# Side-chain requirements of a minibinder against a Rhizobium protein

A protein surface that mixes nonpolar side chains with charged ones sets a binder two tasks: covering the nonpolar area, and avoiding the cost of stripping water from charges left without a partner. The site examined here is such a surface. It lies on a putative conserved protein from Rhizobium, and the binder is a helical miniprotein of 66 residues.

Target sequence: MDRKAFYDTLRGSVLFPNGFSTDQVKGIEALLDAAKSLAADEMAYVLATAYHETATTMEPIAEYGKGKGRKYGVPGRNGGQVPYGRGFVQTTWDPNYERTDRELGLGGRLIASYNLLLTDIAIAAQPRAYSPPILPRIPPEE

Starting binder sequence: MDVETLLRDFILIGLLSPKELKREPKDGREYRRFMRKLRRFLRRIYEKGLSPEEAKEEFRRFLREV

Predicted complex (target, then binder):
């Protein structure tokens, strides 16, 4: 993909009116690299999801308030970790962290540390099987 | 990957606020159904060559129907 054309087109656009910070470029590059085998419309949805879920920062962030007042905002079944939203797509709820660990082949690493989605940008950028936007908000499956 | 298609879709979806979706999907099945409808919608908008503003109005109508 022509990444120069990508940035040149978006710089000053409605989505990035002030251009790109260094951190935004790092995040966008991580997402483009992780999703390079996806079709263009799938990649666009991945980028748009991250744009919205990270409040335009394009960084793998923790949700504001860290789950305070939410049903998922209490210590959960994986070592007492609280399953609040983390990462580019705001993975939320113990079952969604567990599914993410399995789908990405992490061998229990994510279950051992939910903060991996904050500290490992390459892992945080990995697309899930059916796209990330619904994970933060879906109640646990049985 | 076609960078022009990527940019067109990213700009369009990025302009279409997720807040226009009045409630979140309840599960992954509901999400995948929404995504299939969204892909058909995007293909239709692309084929008609609508402006972003026109596409936003069509998207609002689309969201009311899902």

All structures and outcomes below are computational predictions, with no experimental check. Every swap is made in the binder, and each variant is built on and compared with the baseline, the best design up to that point.

In the starting model, the binder's first helix lays Leu6, Leu7, Phe10 and Ile13 against a largely nonpolar stretch of the target. A loop then passes target His52, and the second helix reaches target Glu42, Tyr45 and Pro133.

## The first helix and the nonpolar patch

Variant p.Ile13Met/p.Gly14Gln/p.Asp27His/p.Arg32Glu ranks far lower than the starting design. Ile13 packs against target Ala44, Tyr45 and Ala48, Gly14 grazes target Leu15 and Ala48, and the other two positions make no stable contact. Glutamine may need room that glycine does not, but the variant has no reliable pose in which to check this.

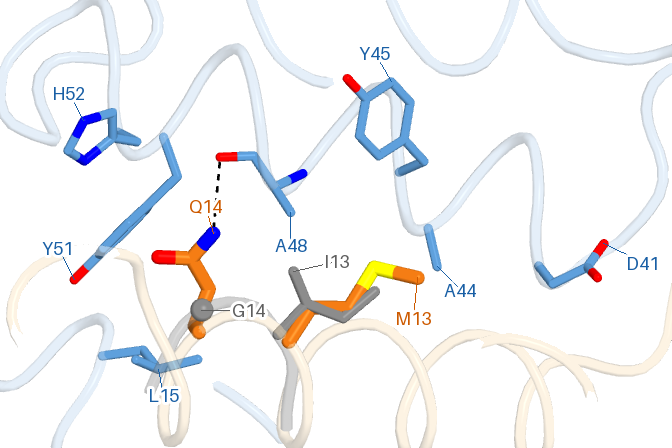
Swaps p.Ile13Met/p.Gly14Gln near target Leu15, Ala44, Tyr45 and Ala48, with old side chains in gray, new ones in orange and target residues in blue. Here and below, any dashes link polar atoms that lie close in one sampled model; the text goes by what most predictions agree on, which may be fewer bonds.

With p.Ile11Glu/p.Leu15Met/p.Arg39His, the design is far superior by the score and becomes the baseline. Glu11 still touches target Leu10, plausibly through its aliphatic stem, while Met15 keeps target Val14 and loses target Leu15. His39 replaces a salt bridge to target Glu42 with a hydrogen bond to target Asp41. Elsewhere, binder Asp9 eases off target Asp41, and binder Leu21 settles onto target Ala48, Thr49 and His52. The added loop packing may contribute, though no single swap can be credited.

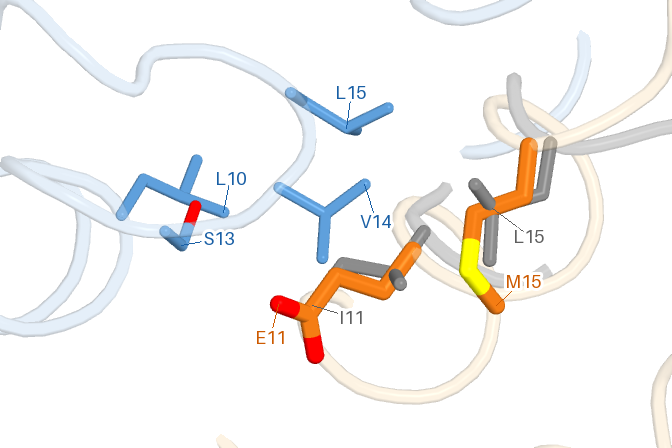
Swaps p.Ile11Glu/p.Leu15Met beside target Leu10, Ser13, Val14 and Leu15.

The pair p.Phe10Trp/p.Glu24Leu makes the design much less likely to bind, by the model, and no dependable pose emerges. In the baseline, Phe10 is surrounded by target Phe6, Leu10, Leu15, Phe16, Ala44, Leu47 and Ala48, a pocket that the larger indole may overfill. Leucine also cannot reproduce the salt bridge from Glu24 to target Arg128, so either swap could be responsible.

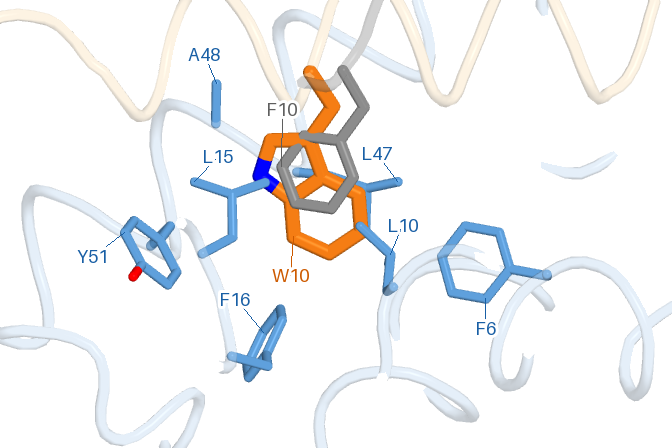
Swap p.Phe10Trp among target Phe6, Leu10, Leu15, Phe16 and Leu47.

Variant p.Asp9Phe/p.Ile13Val/p.Glu24Phe is far inferior by the score. Asp9 only skirts target Asp41 and Ala44, and a phenyl ring there would put nonpolar bulk beside a carboxylate. Valine offers less surface than Ile13 to target Ala44, Tyr45 and Ala48, and the Glu24 salt bridge is again removed. Without a credible pose, these explanations remain conjecture.

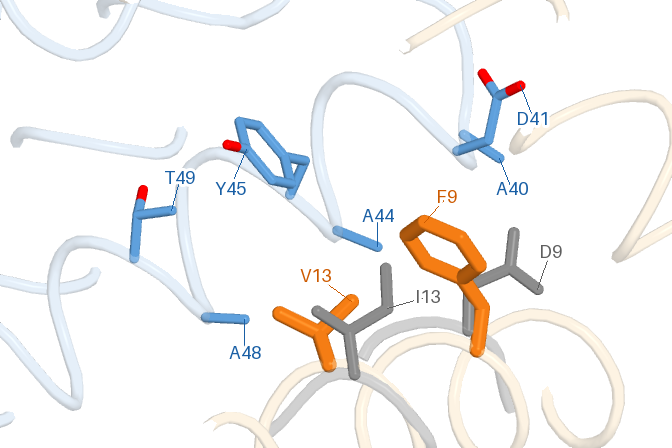
Swaps p.Asp9Phe/p.Ile13Val, overlaid on the baseline pose near target Asp41, Ala44, Tyr45 and Ala48.

## Aromatic contacts and the acidic rim

Introducing p.Leu16Ile/p.Tyr31Arg yields a much lower rank. Position 16 keeps its hydrogen bond to target His52, which is made through the backbone. Tyr31 donates a hydrogen bond to target Glu42 and packs against that residue, Tyr45, Pro132 and Pro133, whereas Arg31 does none of this and lies near the like charge of target Arg99. Binder Leu21 also loses its packing. Replacing a well-seated ring with a repelled cation is the more plausible cause.

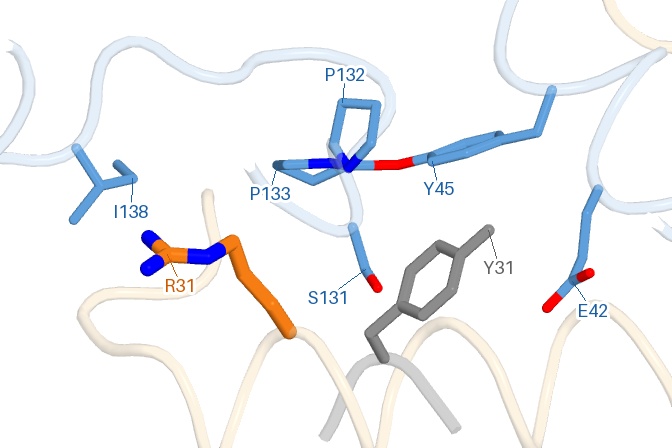
Swap p.Tyr31Arg near target Glu42, Tyr45, Pro132 and Pro133.

Variant p.Met1Glu/p.Ile13Phe/p.Lys22Arg/p.His39Arg is more likely to bind, by the model, and is adopted as the baseline. Phe13 presents a broader face to the same target residues, Ala44, Tyr45 and Ala48. Arg22 forms a salt bridge with target Glu53, which lysine scarcely reached, and Arg39 pairs with target Asp41 and Glu42. Binder Leu21 gains a backbone hydrogen bond to target Tyr45.

Against these gains, Glu1 retains only target Met1, giving up Ala39, Ala40 and Met43, and some packing by binder Met15, Leu21 and Glu24 lapses. Better charge pairing may outweigh those losses.

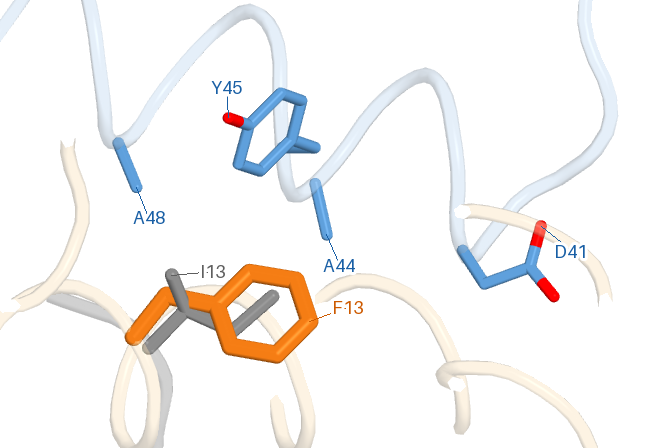
Swap p.Ile13Phe against target Asp41, Ala44, Tyr45 and Ala48.

The combination p.Leu21Arg/p.Tyr31Ile/p.Arg39Tyr ranks far lower and docks differently. Leu21 had covered target Tyr45, Ala48 and Thr49, but Arg21 pairs with target Asp41. Ile31 lands among target Met1, Phe6, Ala40, Met43 and Ala44, and Tyr39 lies by target Leu15, Tyr51 and His52, far from the acids that Arg39 engaged. The new contacts belong to a displaced binder, suggesting that the original residues collectively set its orientation.

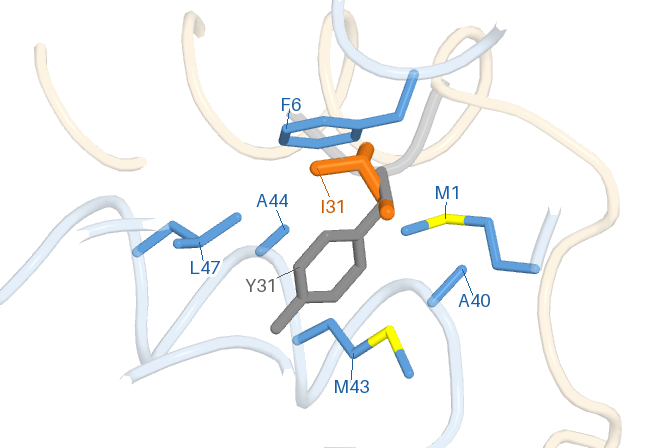
Swap p.Tyr31Ile by target Met1, Phe6, Ala40, Met43 and Ala44, with the old binder overlaid on the new pose.

## The amino terminus and the central pocket

By the score, p.Glu1Met/p.Leu6Phe/p.Glu11Ile is inferior to the baseline. Met1 moves from target Met1 to Ala40, Phe6 adds target Ala40 to the leucine's contacts, and Ile11 touches target Leu10 just as glutamate did. However, binder Val3 slips from target Phe6 to Ala5, binder Thr5 leaves target Ala40, and Arg39 loses its bridge to target Glu42. The larger ring may nudge the helix out of place.

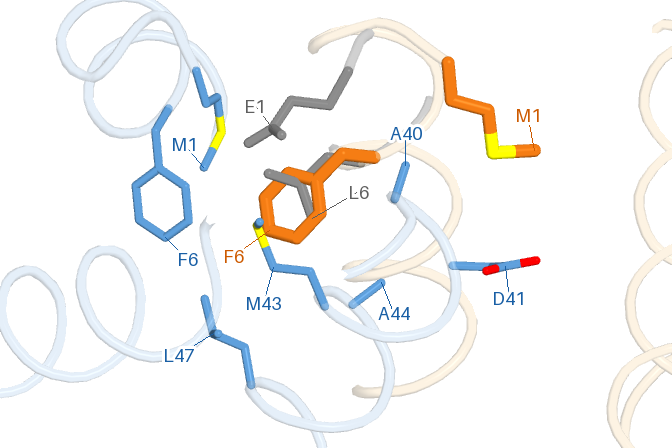
Swaps p.Glu1Met/p.Leu6Phe near target Met1, Phe6, Ala40 and Met43.

Variant p.Phe10Leu/p.Pro25Glu ranks far lower, and the model cannot place it with confidence. Leucine is nonpolar but smaller than phenylalanine and not flat, so it may leave the pocket between target Phe6, Leu15 and Leu47 underfilled. Pro25 only brushes target Leu135, although removing it could loosen the loop.

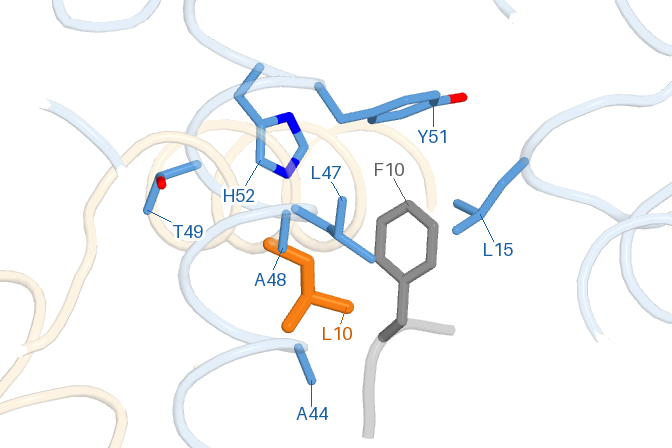
Swap p.Phe10Leu, overlaid on the baseline pose near target Leu15, Ala44, Leu47 and Ala48.

For p.Phe10Leu/p.Leu16Asp/p.Glu24Gln/p.Arg39Lys, binding is much less likely, by the model, again without a settled pose. Asp16 puts a charge where the backbone bonds to target His52, and lysine may not bridge target Asp41 and Glu42 as arginine does. Glu24 by now has only a marginal contact, with target Arg137. Leu10 is shared with the preceding variant, which points to the pocket without isolating it.

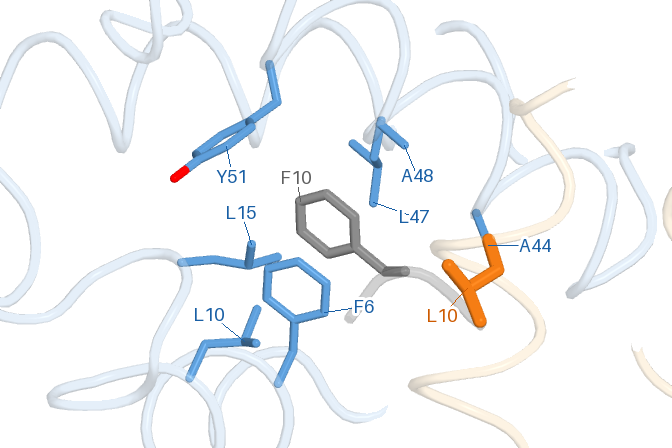
Swap p.Phe10Leu, overlaid on the baseline pose among target Phe6, Leu10, Leu15 and Leu47.

Variant p.Glu1Met/p.Arg8Phe ranks about level with the baseline, which is retained. Met1 packs on target Ala40 and Met43 in place of target Met1, while position 8 has no lasting contact as either residue. Binder Leu38 gains target Tyr45, but Glu11 loses target Leu10, and Phe13 and Leu21 lose target Ala48. The gains and losses may simply cancel.

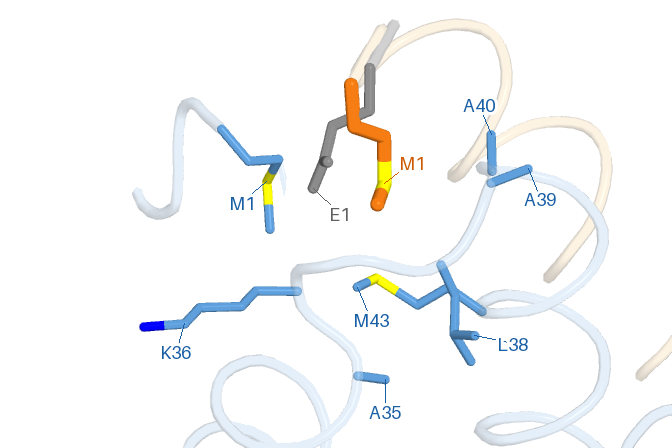
Swap p.Glu1Met near target Met1, Ala39, Ala40 and Met43.

A far lower rank follows p.Glu1Tyr/p.Glu11Val/p.Phe13Met/p.Arg22His. Tyr1 reaches target Leu38, Ala40 and Met43, and Val11 shifts from target Leu10 to Leu15. Met13 keeps the phenylalanine's partners and adds a backbone hydrogen bond to target His52. The clearest loss is the salt bridge to target Glu53, which the shorter, mostly neutral His22 does not make. The extra nonpolar contacts evidently do not rescue this combination.

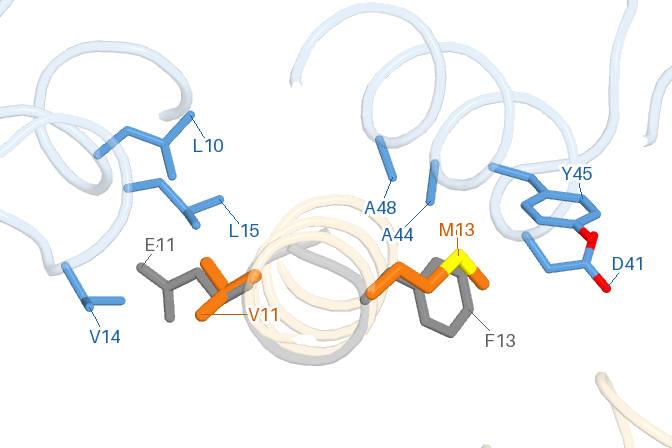
Swaps p.Glu11Val/p.Phe13Met near target Leu10, Leu15, Ala44, Tyr45 and Ala48.

## The connecting loop and flanking helices

Variant p.Glu1Lys/p.Arg23Lys/p.Pro25Ala/p.Leu42Ile is far inferior by the score. Lys1 loses target Met1, and Ile42 loses a faint contact with target Asp41. Lys23 stays at the fringe of target Tyr45 and Leu135, while Ala25 packs on that leucine. Among the shifts elsewhere, binder Tyr31 detaches from target Glu42 and binder Val3 from target Phe6. The direct changes look too small to explain the drop, so an indirect effect, perhaps through loop shape, is plausible.

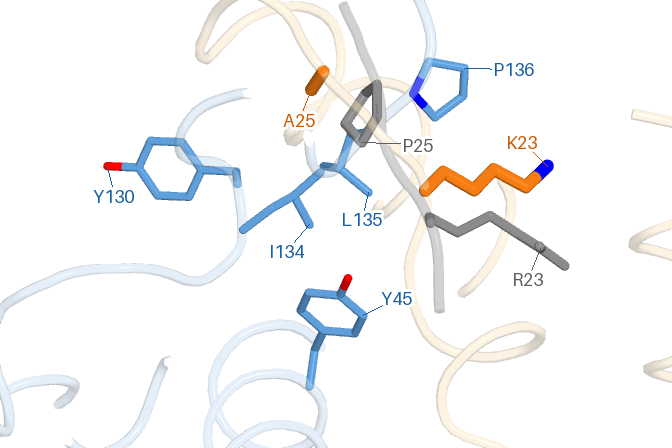
Swaps p.Arg23Lys/p.Pro25Ala beside target Tyr45, Ile134 and Leu135.

The model rates p.Leu6Glu/p.Phe13Asp/p.Met15Arg/p.Arg22Tyr much less likely to bind and finds no convincing pose. Carboxylates replace Leu6, which rests on target Met1, Phe6, Met43 and Ala44, and Phe13, which covers target Ala44, Tyr45 and Ala48. Burying them would probably be costly. Arg15 adds another charge near target Val14 and Leu15, and Tyr22 cannot form the salt bridge with target Glu53.

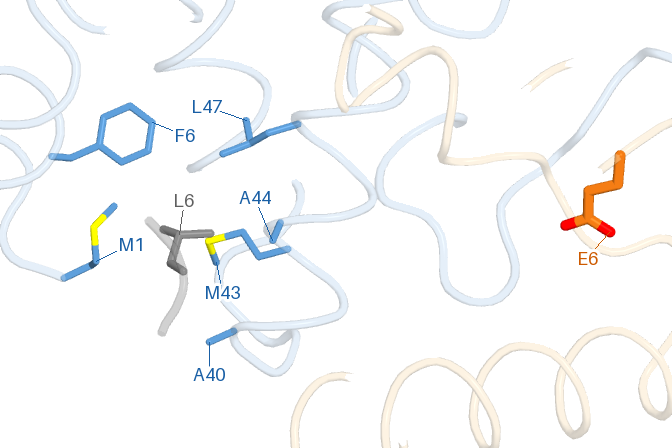
Swap p.Leu6Glu, overlaid on the baseline pose among target Met1, Phe6, Met43 and Ala44.

Variant p.Ser17Asn/p.Lys19Arg ranks lower. Asn17 packs against target His52, which serine only grazed. Arg19, unlike the unengaged lysine, forms a salt bridge with target Glu53, but it also approaches the positive target Arg137. Meanwhile, binder Leu21 loses its hydrogen bond to target Tyr45 and its packing on target Tyr45 and Ala48. The new ion pair appears to come at the expense of the loop's seating.

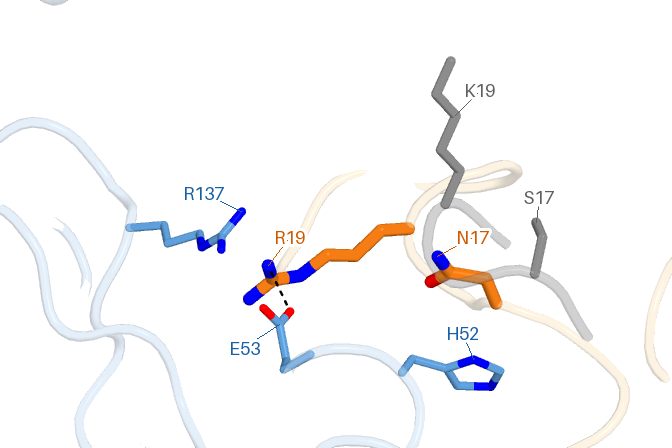
Swaps p.Ser17Asn/p.Lys19Arg near target His52, Glu53 and Arg137.

With p.Asp9Asn/p.Glu24Arg/p.Met35Phe, the design is inferior by the score. Asn9 remains as peripheral as aspartate, and Phe35 extends the methionine's contact with target Glu42 to Asp41 and Tyr45. Arg24 packs on target Ile134, Arg137 and Ile138, bringing two positive charges together, and binder Tyr31 loses target Pro132. Repulsion, or a ring crowding the acids, may offset the wider contact.

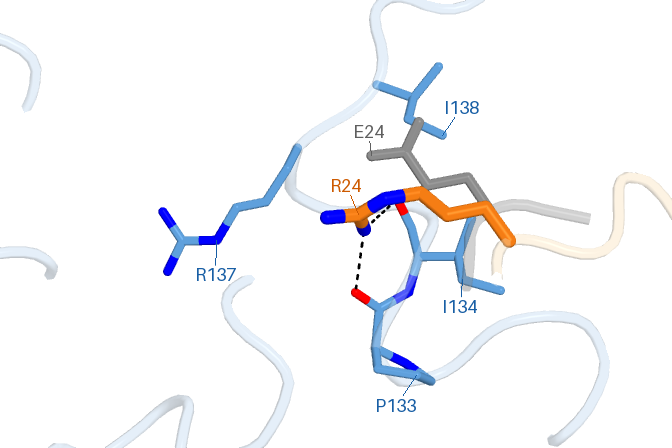
Swap p.Glu24Arg near target Pro133, Ile134, Arg137 and Ile138.

Variant p.Phe10Ile/p.Ser17Leu/p.Tyr31Met/p.Phe34Arg ranks far below the baseline and has no trustworthy pose. It removes the pocket-filling ring of Phe10, the Tyr31 hydrogen bond to target Glu42 and the Phe34 ring that packs on target Tyr45. Ser17 has little contact to lose. The result fits earlier swaps at positions 10 and 31, although their contributions cannot be separated.

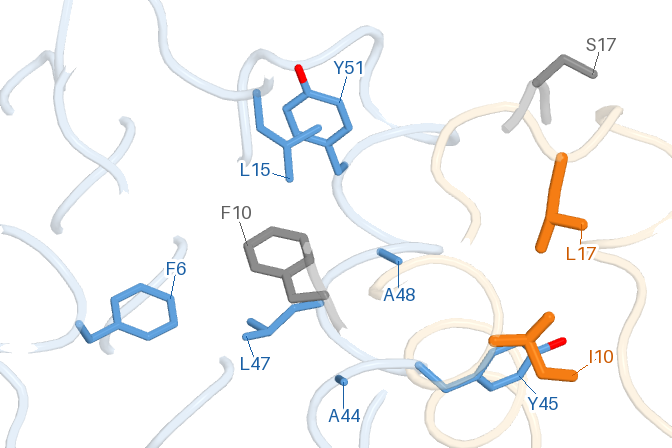
Swaps p.Phe10Ile/p.Ser17Leu, overlaid on the baseline pose near target Phe6, Leu15, Leu47 and Tyr51.

Variant p.Glu1Met/p.Phe59Leu is superior by the score and replaces the baseline. Met1 keeps the contact with target Met1 and adds target Ala40 and Met43, nonpolar neighbors that suit methionine. Binder Arg23 gains a backbone hydrogen bond to target Tyr45, while Arg39 loses its bridge to target Glu42. Position 59, in the third helix, has no steady target contact and could act through the binder's fold. Since p.Glu1Met also appears in a level variant and an inferior one, it cannot be assigned the gain alone.

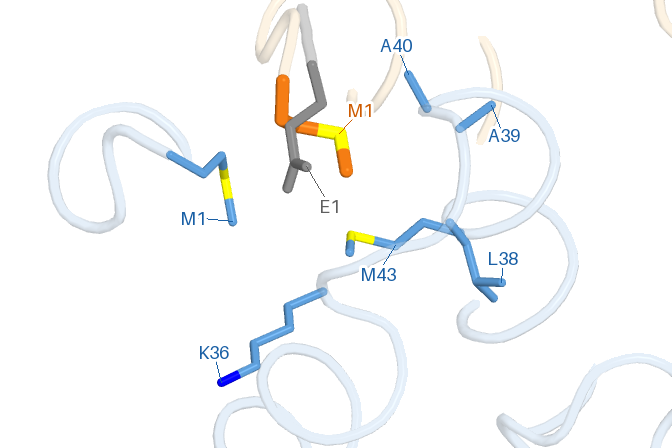
Swap p.Glu1Met against target Met1, Ala40 and Met43.

## The interface as a whole

This last variant is the best design overall. It ranks far higher than the start, has a confidently predicted interface, and differs from the start by p.Ile11Glu/p.Ile13Phe/p.Leu15Met/p.Lys22Arg/p.Phe59Leu.

Final binder sequence: MDVETLLRDFELFGMLSPKELRREPKDGREYRRFMRKLRRFLRRIYEKGLSPEEAKEELRRFLREV

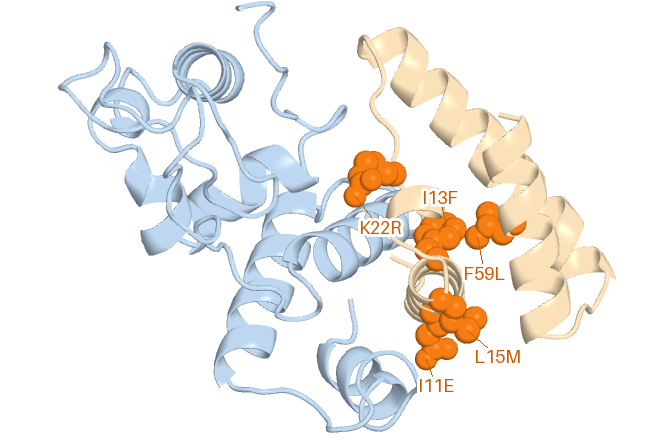
The final complex, with the target in pale blue, the binder in pale orange and side chains that differ from the start as orange spheres.

The predictions favor a nonpolar core with phenylalanine at binder position 10, since every variant carrying tryptophan, leucine or isoleucine there loses its pose. Around it, they favor leucine at 6 and 7, phenylalanine at 13 over target Ala44, Tyr45 and Ala48, and leucine at 21 to seat the loop. Methionine suits position 1, on mixed evidence, and position 11 tolerates glutamate.

At the rim, they favor tyrosine at 31 against target Glu42, Pro132 and Pro133, arginine at 22 for target Glu53, and arginine or histidine at 39 for target Asp41. They disfavor charges in the nonpolar patch, extra cations near target Arg99 or Arg137, and added contacts that unseat Leu21 or Tyr31. Because the swaps are made in groups, these preferences are inferences from the pattern across variants.